# A nanobody against a DUF3717 protein

A tryptophan on one of the target's helices is the landmark of this site, with small and aliphatic side chains around it and loops at the edges. The target is a DUF3717 domain-containing protein from Comamonadaceae, and the binder is a 126-residue nanobody (VHH).

Target sequence: MSQLHFAQLNAALSRCMAEHPPEGQEHRLHADANLMGGLWARMVVERLDTVDLVDVDVRVQQAIELWSPAT

Starting nanobody: DVQLVESGGGLVQAGGSLRVSCAASGRTSSIFDMGWFRQAPGKEREFVAAINWIFGVTYYADSVKGRFTISRDSAKNTVYLQMNSLKPEDTAVYYCAALRPLSGGNPYSASGYDYWGQGTQVTVSS

The predicted pose of the binder on its target:
């Protein structure tokens, strides 16, 4: 069973937001940052270090892969 | 850079309430999380509570859940910690901290935060 670690999510989200900072008076985020942000918030509120990938929306998984640091 | 200034610390009797504030200035648009840590003499700095600036969620250490409430006034770039039902073990220096989304660090850990205030003393007498 494959797991997603908070550190992976946090790094991907951080990289996306560094590239696409919040914009406008509503602090509009890049679509991928919004997707990852929902999971980020859940993991932080529930103090989860990991979640099962089966429980993660596929679009969130794709955003994490896209924004994950290569090295 | 971001500057953090705490206020509102003091002496209070057990069972009482106190509210501490942290005003942020400087490049505040880069803040992702803002929150509170505390350090009692001879102990490590420990997480208390934080609010995410972007997603608006609040989260707490188990030891303060139900007693402490973190809130934010976005117009003033200020975060508040309302501390109710205070206990002598809540006695500590309370530090405001801010996290930018660059580190990939754990928001429950002091090492994950980039900016720190000078601290404000909270003393709860029995």
């Amino acid at each position: 069973m494959s797991q997603l670690h908070f550190a992976q999510l946090n790094a991907a989200l951080s990289r996306c937001m560094a590239e696409h900072p919040p914009e406008g008076q509503e602090h509009r985020l890049h679509a991928d940052a919004n997707l990852m942000g929902g999971l980020w918030a859940r993991m932080v509120v529930e103090r989860l270090d990991t979640v099962d990938l089966v429980d993660v929306d596929v679009r969130v998984q794709q955003a994490i892969e896209l924004w994950s640091p290569a090295t | 850079d971001v500057q953090l200034v705490e206020s509102g610390g003091g002496l209070v009797q057990a069972g009482g309430s106190l509210r501490v504030s942290c005003a942020a200035s400087g490049r505040t648009s880069s803040i992702f999380d803002m929150g509170w840590f505390r350090q009692a003499p001879g102990k490590e700095r420990e997480f208390v509570a934080a609010i995410n600036w972007i997603f608006g969620v609040t989260y707490y250490a188990d030891s303060v859940k139900g007693r402490f409430t973190i809130s934010r006034d976005s117009a003033k770039n200020t975060v508040y910690l309302q501390m109710n039902s205070l206990k002598p073990e809540d006695t500590a220096v309370y530090y405001c901290a801010a996290l930018r989304p660059l580190s990939g660090g754990n928001p429950y850990s002091a090492s994950g935060y980039d900016y720190w205030g000078q601290g404000t003393q909270v003393t709860v007498s029995s």

Numbering runs sequentially along each chain and follows no antibody scheme. The landmark, target W40, starts out against binder F32 and D33 from CDR1 and N52 and F55 from CDR2. All structures, and all judgments of whether binding rises, falls or holds, are computed rather than measured. Each design mutates the best design so far and is compared with it.

## The CDR2 and CDR3 flanks

The first design is I54W+Y108V. In CDR2, I54 rests on target M17 and L29. In CDR3, Y108 lies against target V44 and R47 and hydrogen-bonds to the V44 backbone. Binding after I54W+Y108V is predicted to be far weaker, and no reliable pose emerges. Tryptophan may be too bulky and valine cannot make the tyrosine's hydrogen bond, but the two effects cannot be separated.

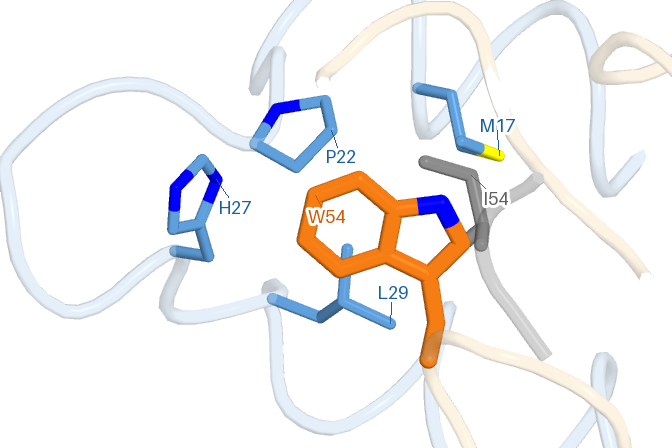
I54W near target M17, P22, H27 and L29, with the old side chain gray, the new one orange and target residues blue. Here and below, any dashes link polar atoms that lie close in one sampled model; the text counts only contacts that most of the models share.

Y59L replaces a CDR2 tyrosine that leans on target V44. When it is applied, contact with the target should weaken. The model cannot place this binder with confidence, and leucine may be a poor substitute for the ring's reach and flat face.

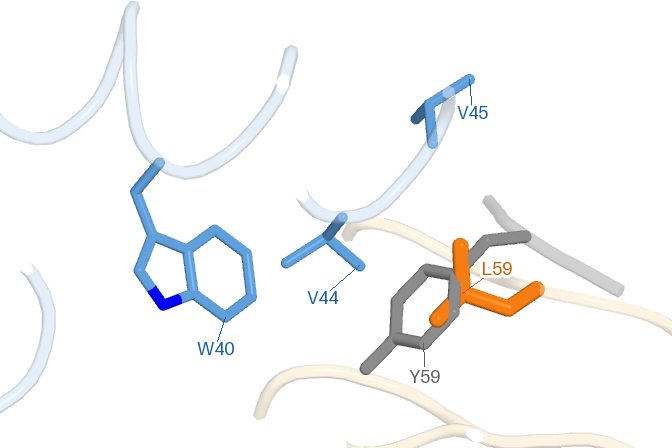
Y59L with target W40, V44 and V45.

## CDR3 and the target's first helix

N106Y changes a CDR3 asparagine with no stable target contact. Predicted binding holds about steady. The tyrosine meets target F6, but this aromatic contact apparently adds little by itself, and the starting design stays.

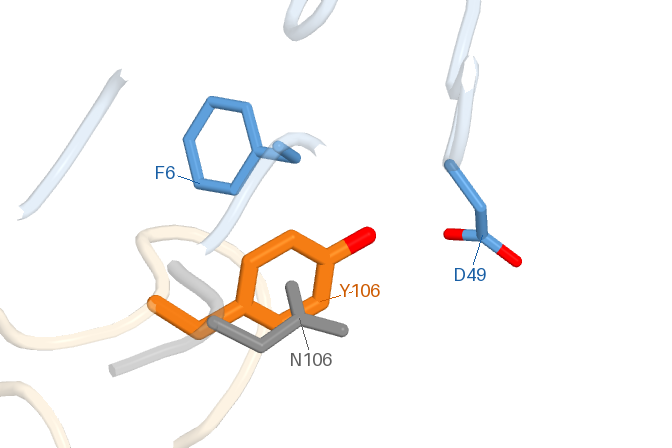
N106Y with target F6 and D49.

L102G+N106Y pairs that mutation with the removal of a leucine resting on target A18. The modelled interface is far better than the starting one, and both mutations are carried forward. Y106 again meets target F6, while G102 only grazes S14, M17 and A18. The hydrogen bond to target S14 passes from the backbone of binder P101 to that of G104. Binder P101 gains target P22 and P107 gains W40, while D33 eases off W40 and F55 off L13. Since N106Y alone changes little, the glycine probably lets the loop settle against the helix, perhaps with help from the tyrosine.

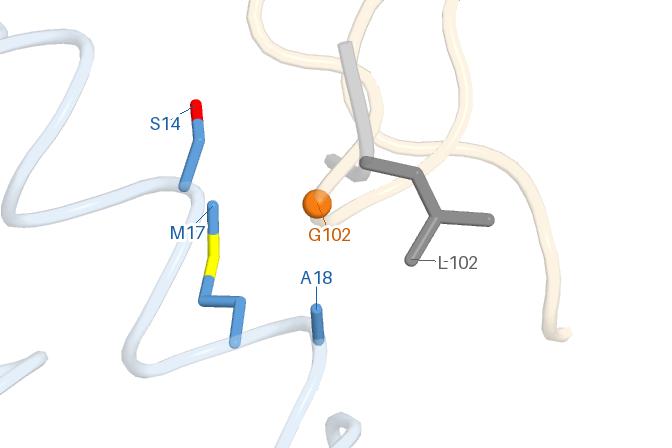
L102G with target S14, M17 and A18, the old binder laid onto the new pose.

L99I alters a CDR3 residue that makes no lasting contact with the target. Binding after L99I is predicted to be stronger, so it is kept. Isoleucine makes no steady contact either, and binder P107 loses target W40, so the contacts do not explain the gain. The branched side chain might help shape the loop.

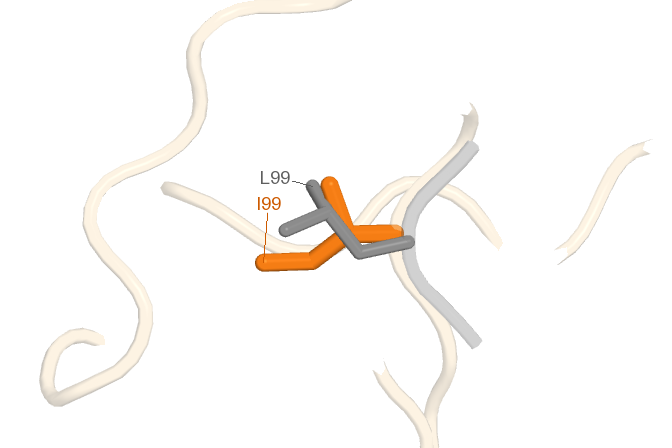
L99I, with no target residue close enough to draw.

G102P replaces the glycine that skims target S14, M17 and A18. With this mutation, contact with the target should weaken sharply. Proline presses on target A18, while binder P101 loses P22 and G104 loses its hydrogen bond to S14. A side chain here probably props the loop away from the helix, and proline also restricts the backbone.

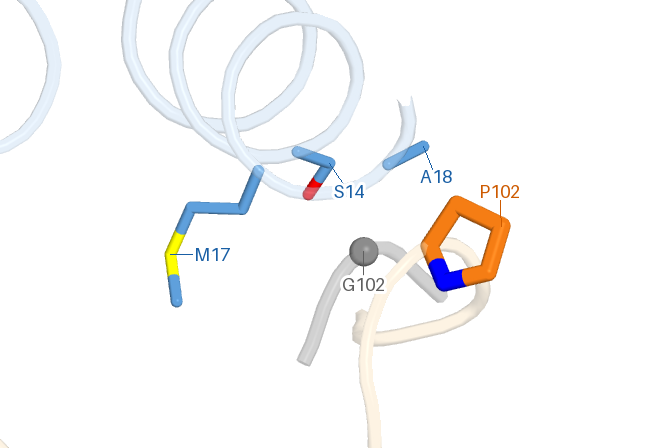
G102P with target S14, M17 and A18.

## CDR1 and CDR2 near target H27 and W40

I54G removes a side chain that now nestles against target P22, H27 and L29. Predicted binding deteriorates greatly. Glycine keeps no steady contact, which suggests that this loop patch needs a hydrophobic group to cover it.

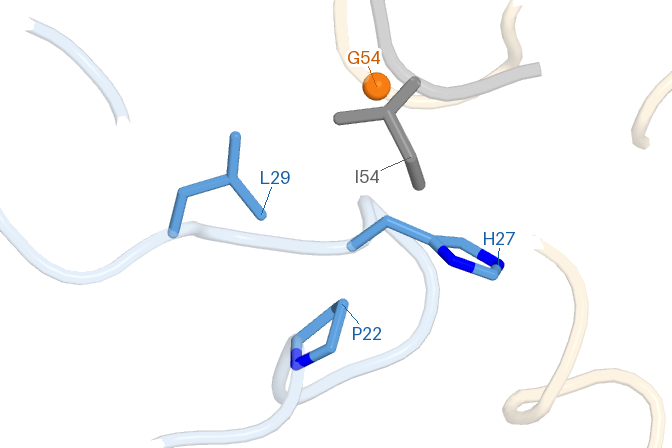
I54G with target P22, H27 and L29.

D33M changes a CDR1 aspartate that only brushes target W40. The interface is likely far worse than that of the best design so far, and no dependable pose is found. Methionine could suit a tryptophan chemically, but there may be no room for its length.

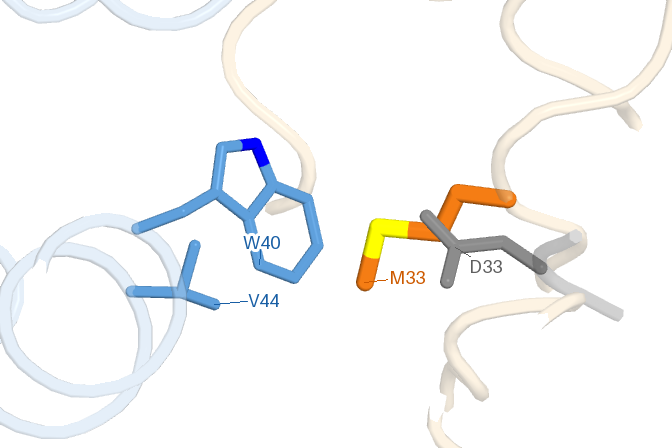
D33M with target W40 and V44.

W53V shrinks a CDR2 tryptophan that just reaches target H27. Binding after W53V is predicted to be stronger, and the valine is carried forward. It touches H27 just as lightly, so the contacts offer no explanation. Less bulk may help the neighbouring binder residues I54 and F55 sit well.

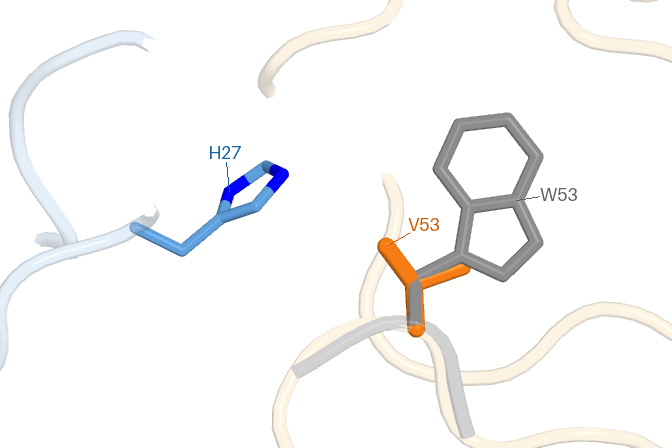
W53V with target H27.

D33S+I54G shortens both the aspartate beside target W40 and the isoleucine on target P22, H27 and L29. When the pair is applied, contact should weaken greatly. Serine still brushes W40, while glycine has no stable partner. Given the earlier result for I54G alone, the missing isoleucine is the likely cause.

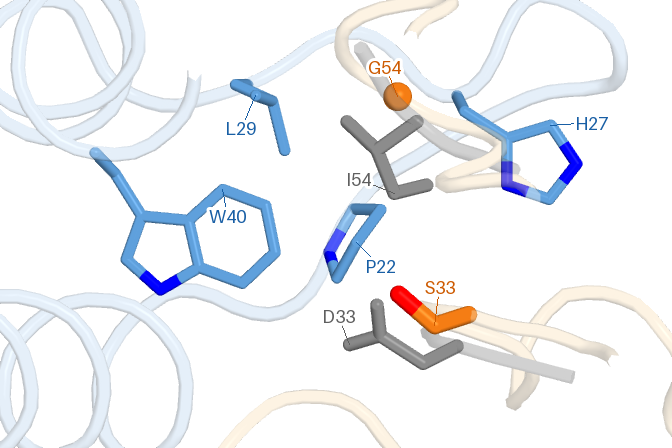
D33S+I54G with target P22, H27, L29 and W40.

## The target's P22 loop and nearby helices

P101Y replaces the CDR3 proline lying against target P22. Predicted binding stays about level, and proline is retained. Tyrosine spreads over target M17, P21 and P22, so a large ring fits, though the extra contact may only offset the loss of proline's rigidity.

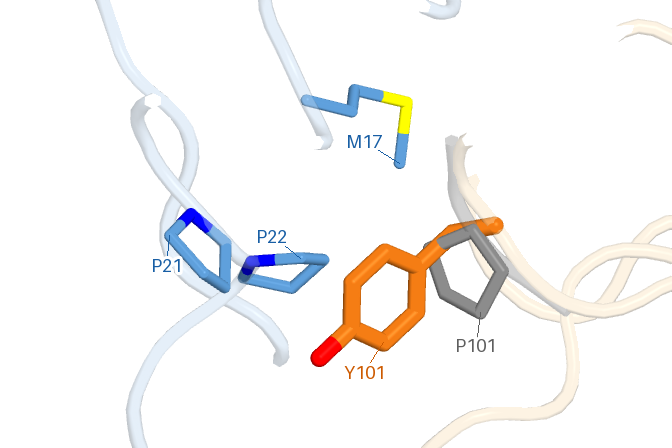
P101Y with target M17, P21 and P22.

I54G comes up alone again, now beside binder V53, removing the side chain that covers target P22, H27 and L29. The modelled interface is far worse than that of the best design so far. Glycine manages only a faint touch on L29, so the smaller neighbour does not seem to relieve the need for a side chain here.

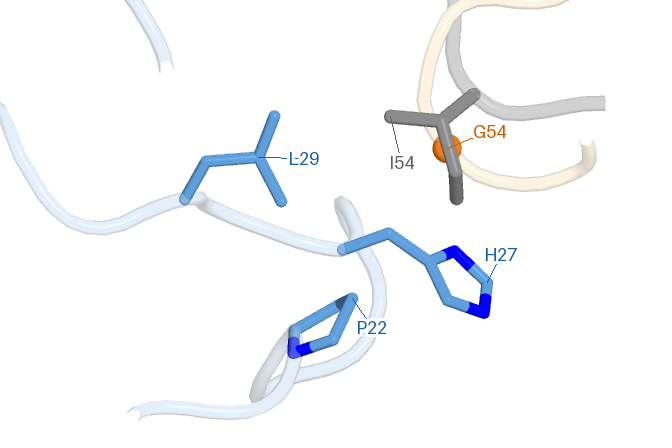
I54G with target P22, H27 and L29.

S103D+Y106F changes a CDR3 serine that grazes target S14 and the tyrosine on target F6. Binding afterwards is predicted to be far weaker. Aspartate barely reaches target N10, while phenylalanine contacts F6, R47, L48 and D49. Binder G102 takes over the S14 hydrogen bond from G104, and D33 regains target W40, but V57 loses V45 and P101 loses P22. The binder seems to shift unfavorably, though neither the added charge nor the missing hydroxyl can be singled out.

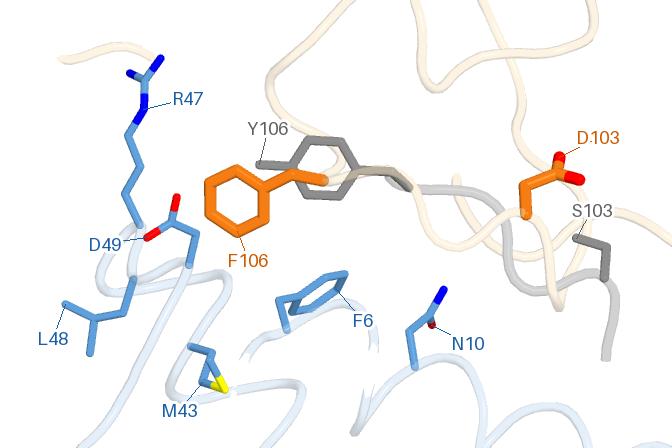
S103D+Y106F with target F6, N10, M43, R47, L48 and D49.

D33S now alters only the aspartate at the edge of target W40. With it, contact should persist about unchanged, and the mutation is not adopted. Serine touches W40 just as lightly. Taken with D33M, this suggests that small size matters more here than charge.

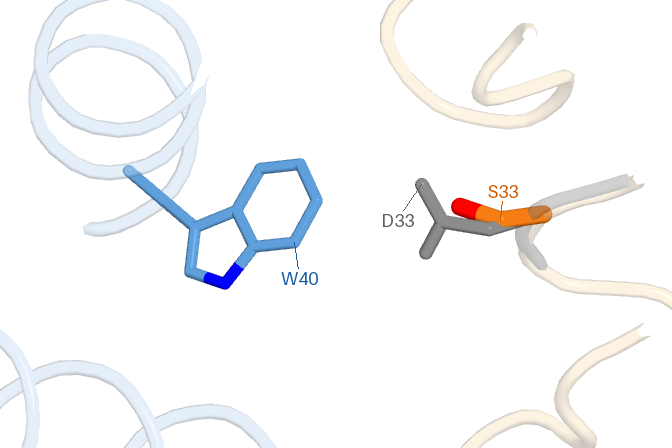
D33S with target W40.

N52D+F55G changes two CDR2 residues. N52 rests on target W40, and F55 spans target L13, L29, G37 and W40. Predicted binding falls steeply, with no trustworthy pose. Losing the ring probably empties a hydrophobic hollow, and a charge beside W40 may be costly too, but neither mutation is tested alone.

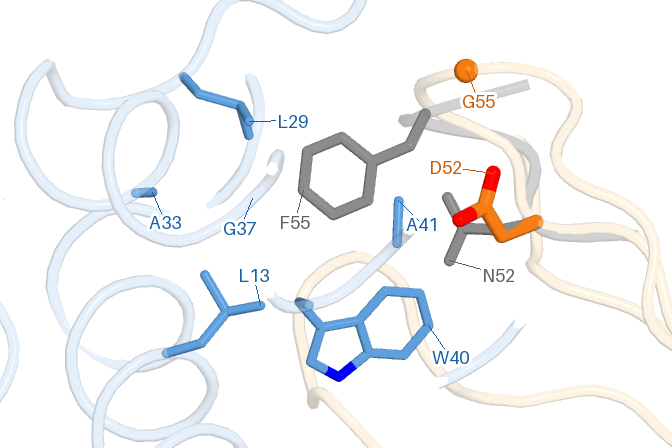
N52D+F55G with target L13, L29, A33, G37, W40 and A41, the variant laid onto the earlier design's pose.

## Around target V44 and S14

Y59R+Y108R replaces two tyrosines that lie on target V44. Y108 also meets target R47 and hydrogen-bonds to the V44 backbone. The interface is likely far worse than that of the best design so far. R59 still touches V44, but R108 loses it and sits against the like-charged R47. Binder D62 gains a salt bridge to R47, and F55 loses target L13. Repulsion and the lost hydrogen bond plausibly outweigh the salt bridge, although R59 may share the blame.

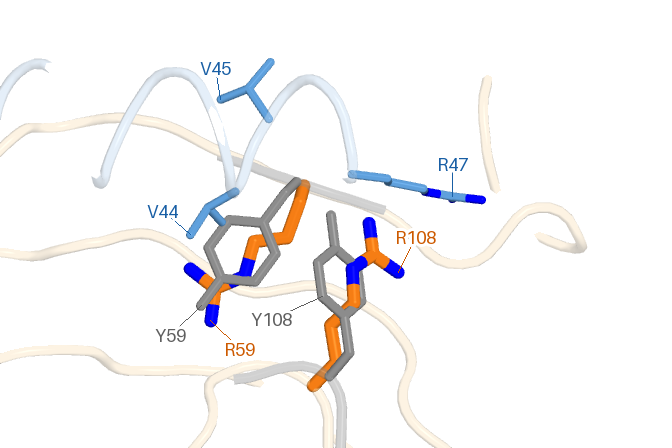
Y59R+Y108R with target V44, V45 and R47.

Y108K changes only the tyrosine that contacts target V44 and R47. Binding after Y108K is predicted to be far weaker. Lysine finds no steady partner. Binder F55 gains target A41 but loses L13, G104 loses its S14 hydrogen bond, and P107 leaves F6. The tyrosine appears to anchor this end of the interface, which a flexible positive side chain near R47 cannot do.

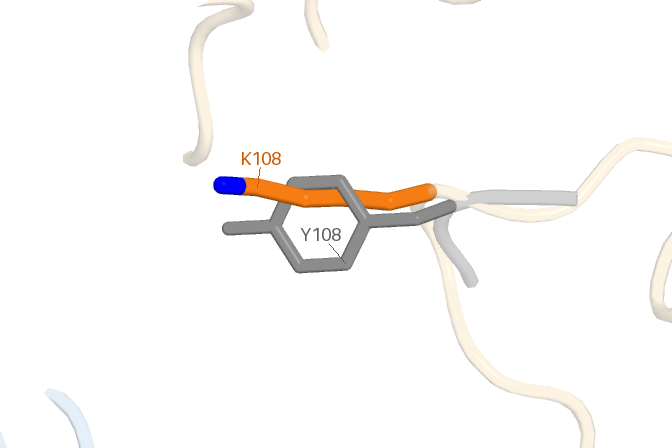
Y108K, the old binder laid onto the new pose, with no target residue close enough to draw.

P107I replaces the CDR3 proline seated between target F6 and V44. When it is applied, contact should weaken greatly, and the model finds no convincing pose. Isoleucine is also hydrophobic, so proline's compact shape or its hold on the backbone is probably what counts.

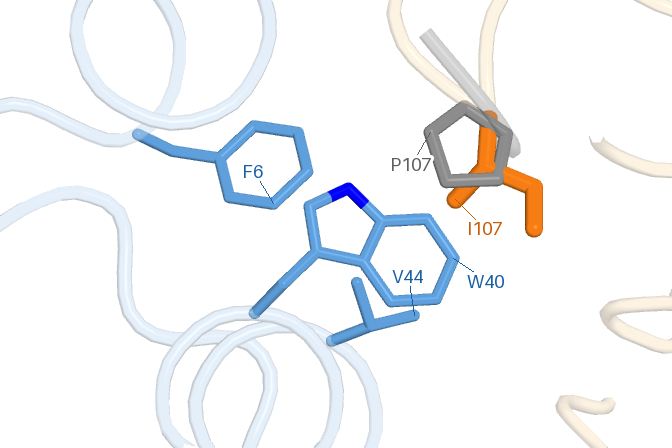
P107I with target F6, W40 and V44.

G102L restores the original leucine in place of the glycine skimming target S14, M17 and A18. Predicted binding drops far below that of the best design so far. Leucine returns to A18, and, as with proline, binder P101 loses target P22 and G104 loses its S14 hydrogen bond. Y106 is still present, which supports glycine as the main source of the earlier gain.

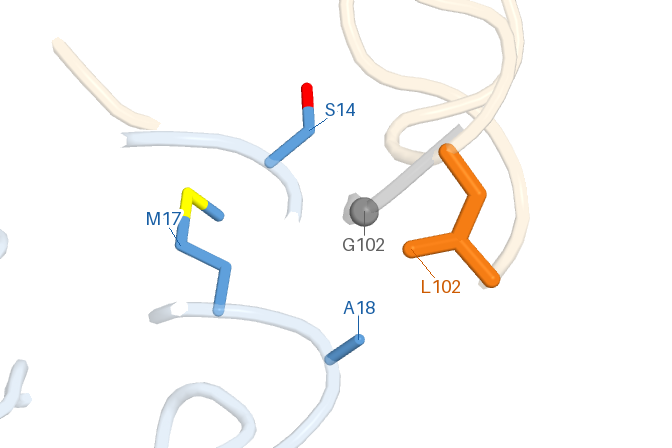
G102L with target S14, M17 and A18.

## The complete interface

The best design overall carries W53V+L99I+L102G+N106Y. It is predicted to bind far better than the starting nanobody, with a confidently modelled interface.

Final nanobody: DVQLVESGGGLVQAGGSLRVSCAASGRTSSIFDMGWFRQAPGKEREFVAAINVIFGVTYYADSVKGRFTISRDSAKNTVYLQMNSLKPEDTAVYYCAAIRPGSGGYPYSASGYDYWGQGTQVTVSS

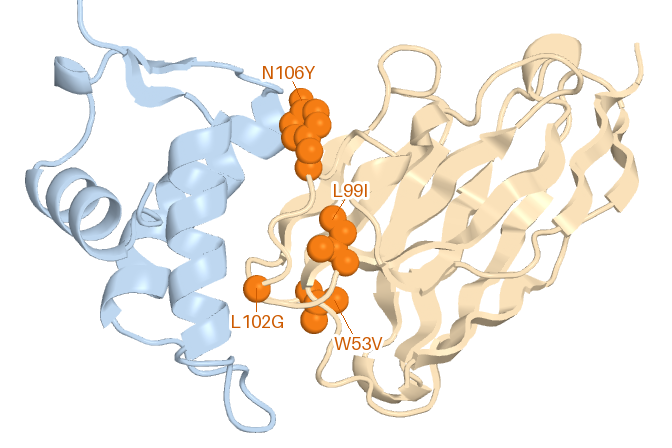
The final complex, with the target pale blue, the binder pale orange and side chains that differ from the start as orange spheres.

## What this target wants

The predictions favor hydrophobic cover around target W40, supplied by binder F32 and F55 with N52 alongside. Binder I54 covers target P22, H27 and L29, and V57 covers A41 and V45. Around target V44, they favor tyrosines at binder positions 59 and 108 and proline at 107, with Y108 providing both packing and a hydrogen bond to the target backbone.

Along the first helix, the predictions favor glycine at binder position 102, with the G104 backbone bonding to target N10 and S14. Valine at 53 and isoleucine at 99 are preferred despite little or no direct contact. Position 101 accepts proline or tyrosine, 33 accepts aspartate or serine, and Y106 meets target F6 without a clear benefit of its own.

The changes to avoid, by these predictions, are leucine or proline at binder position 102, glycine at 54, a long side chain at 33, isoleucine at 107, leucine at 59, and a positive charge at 108 beside target R47.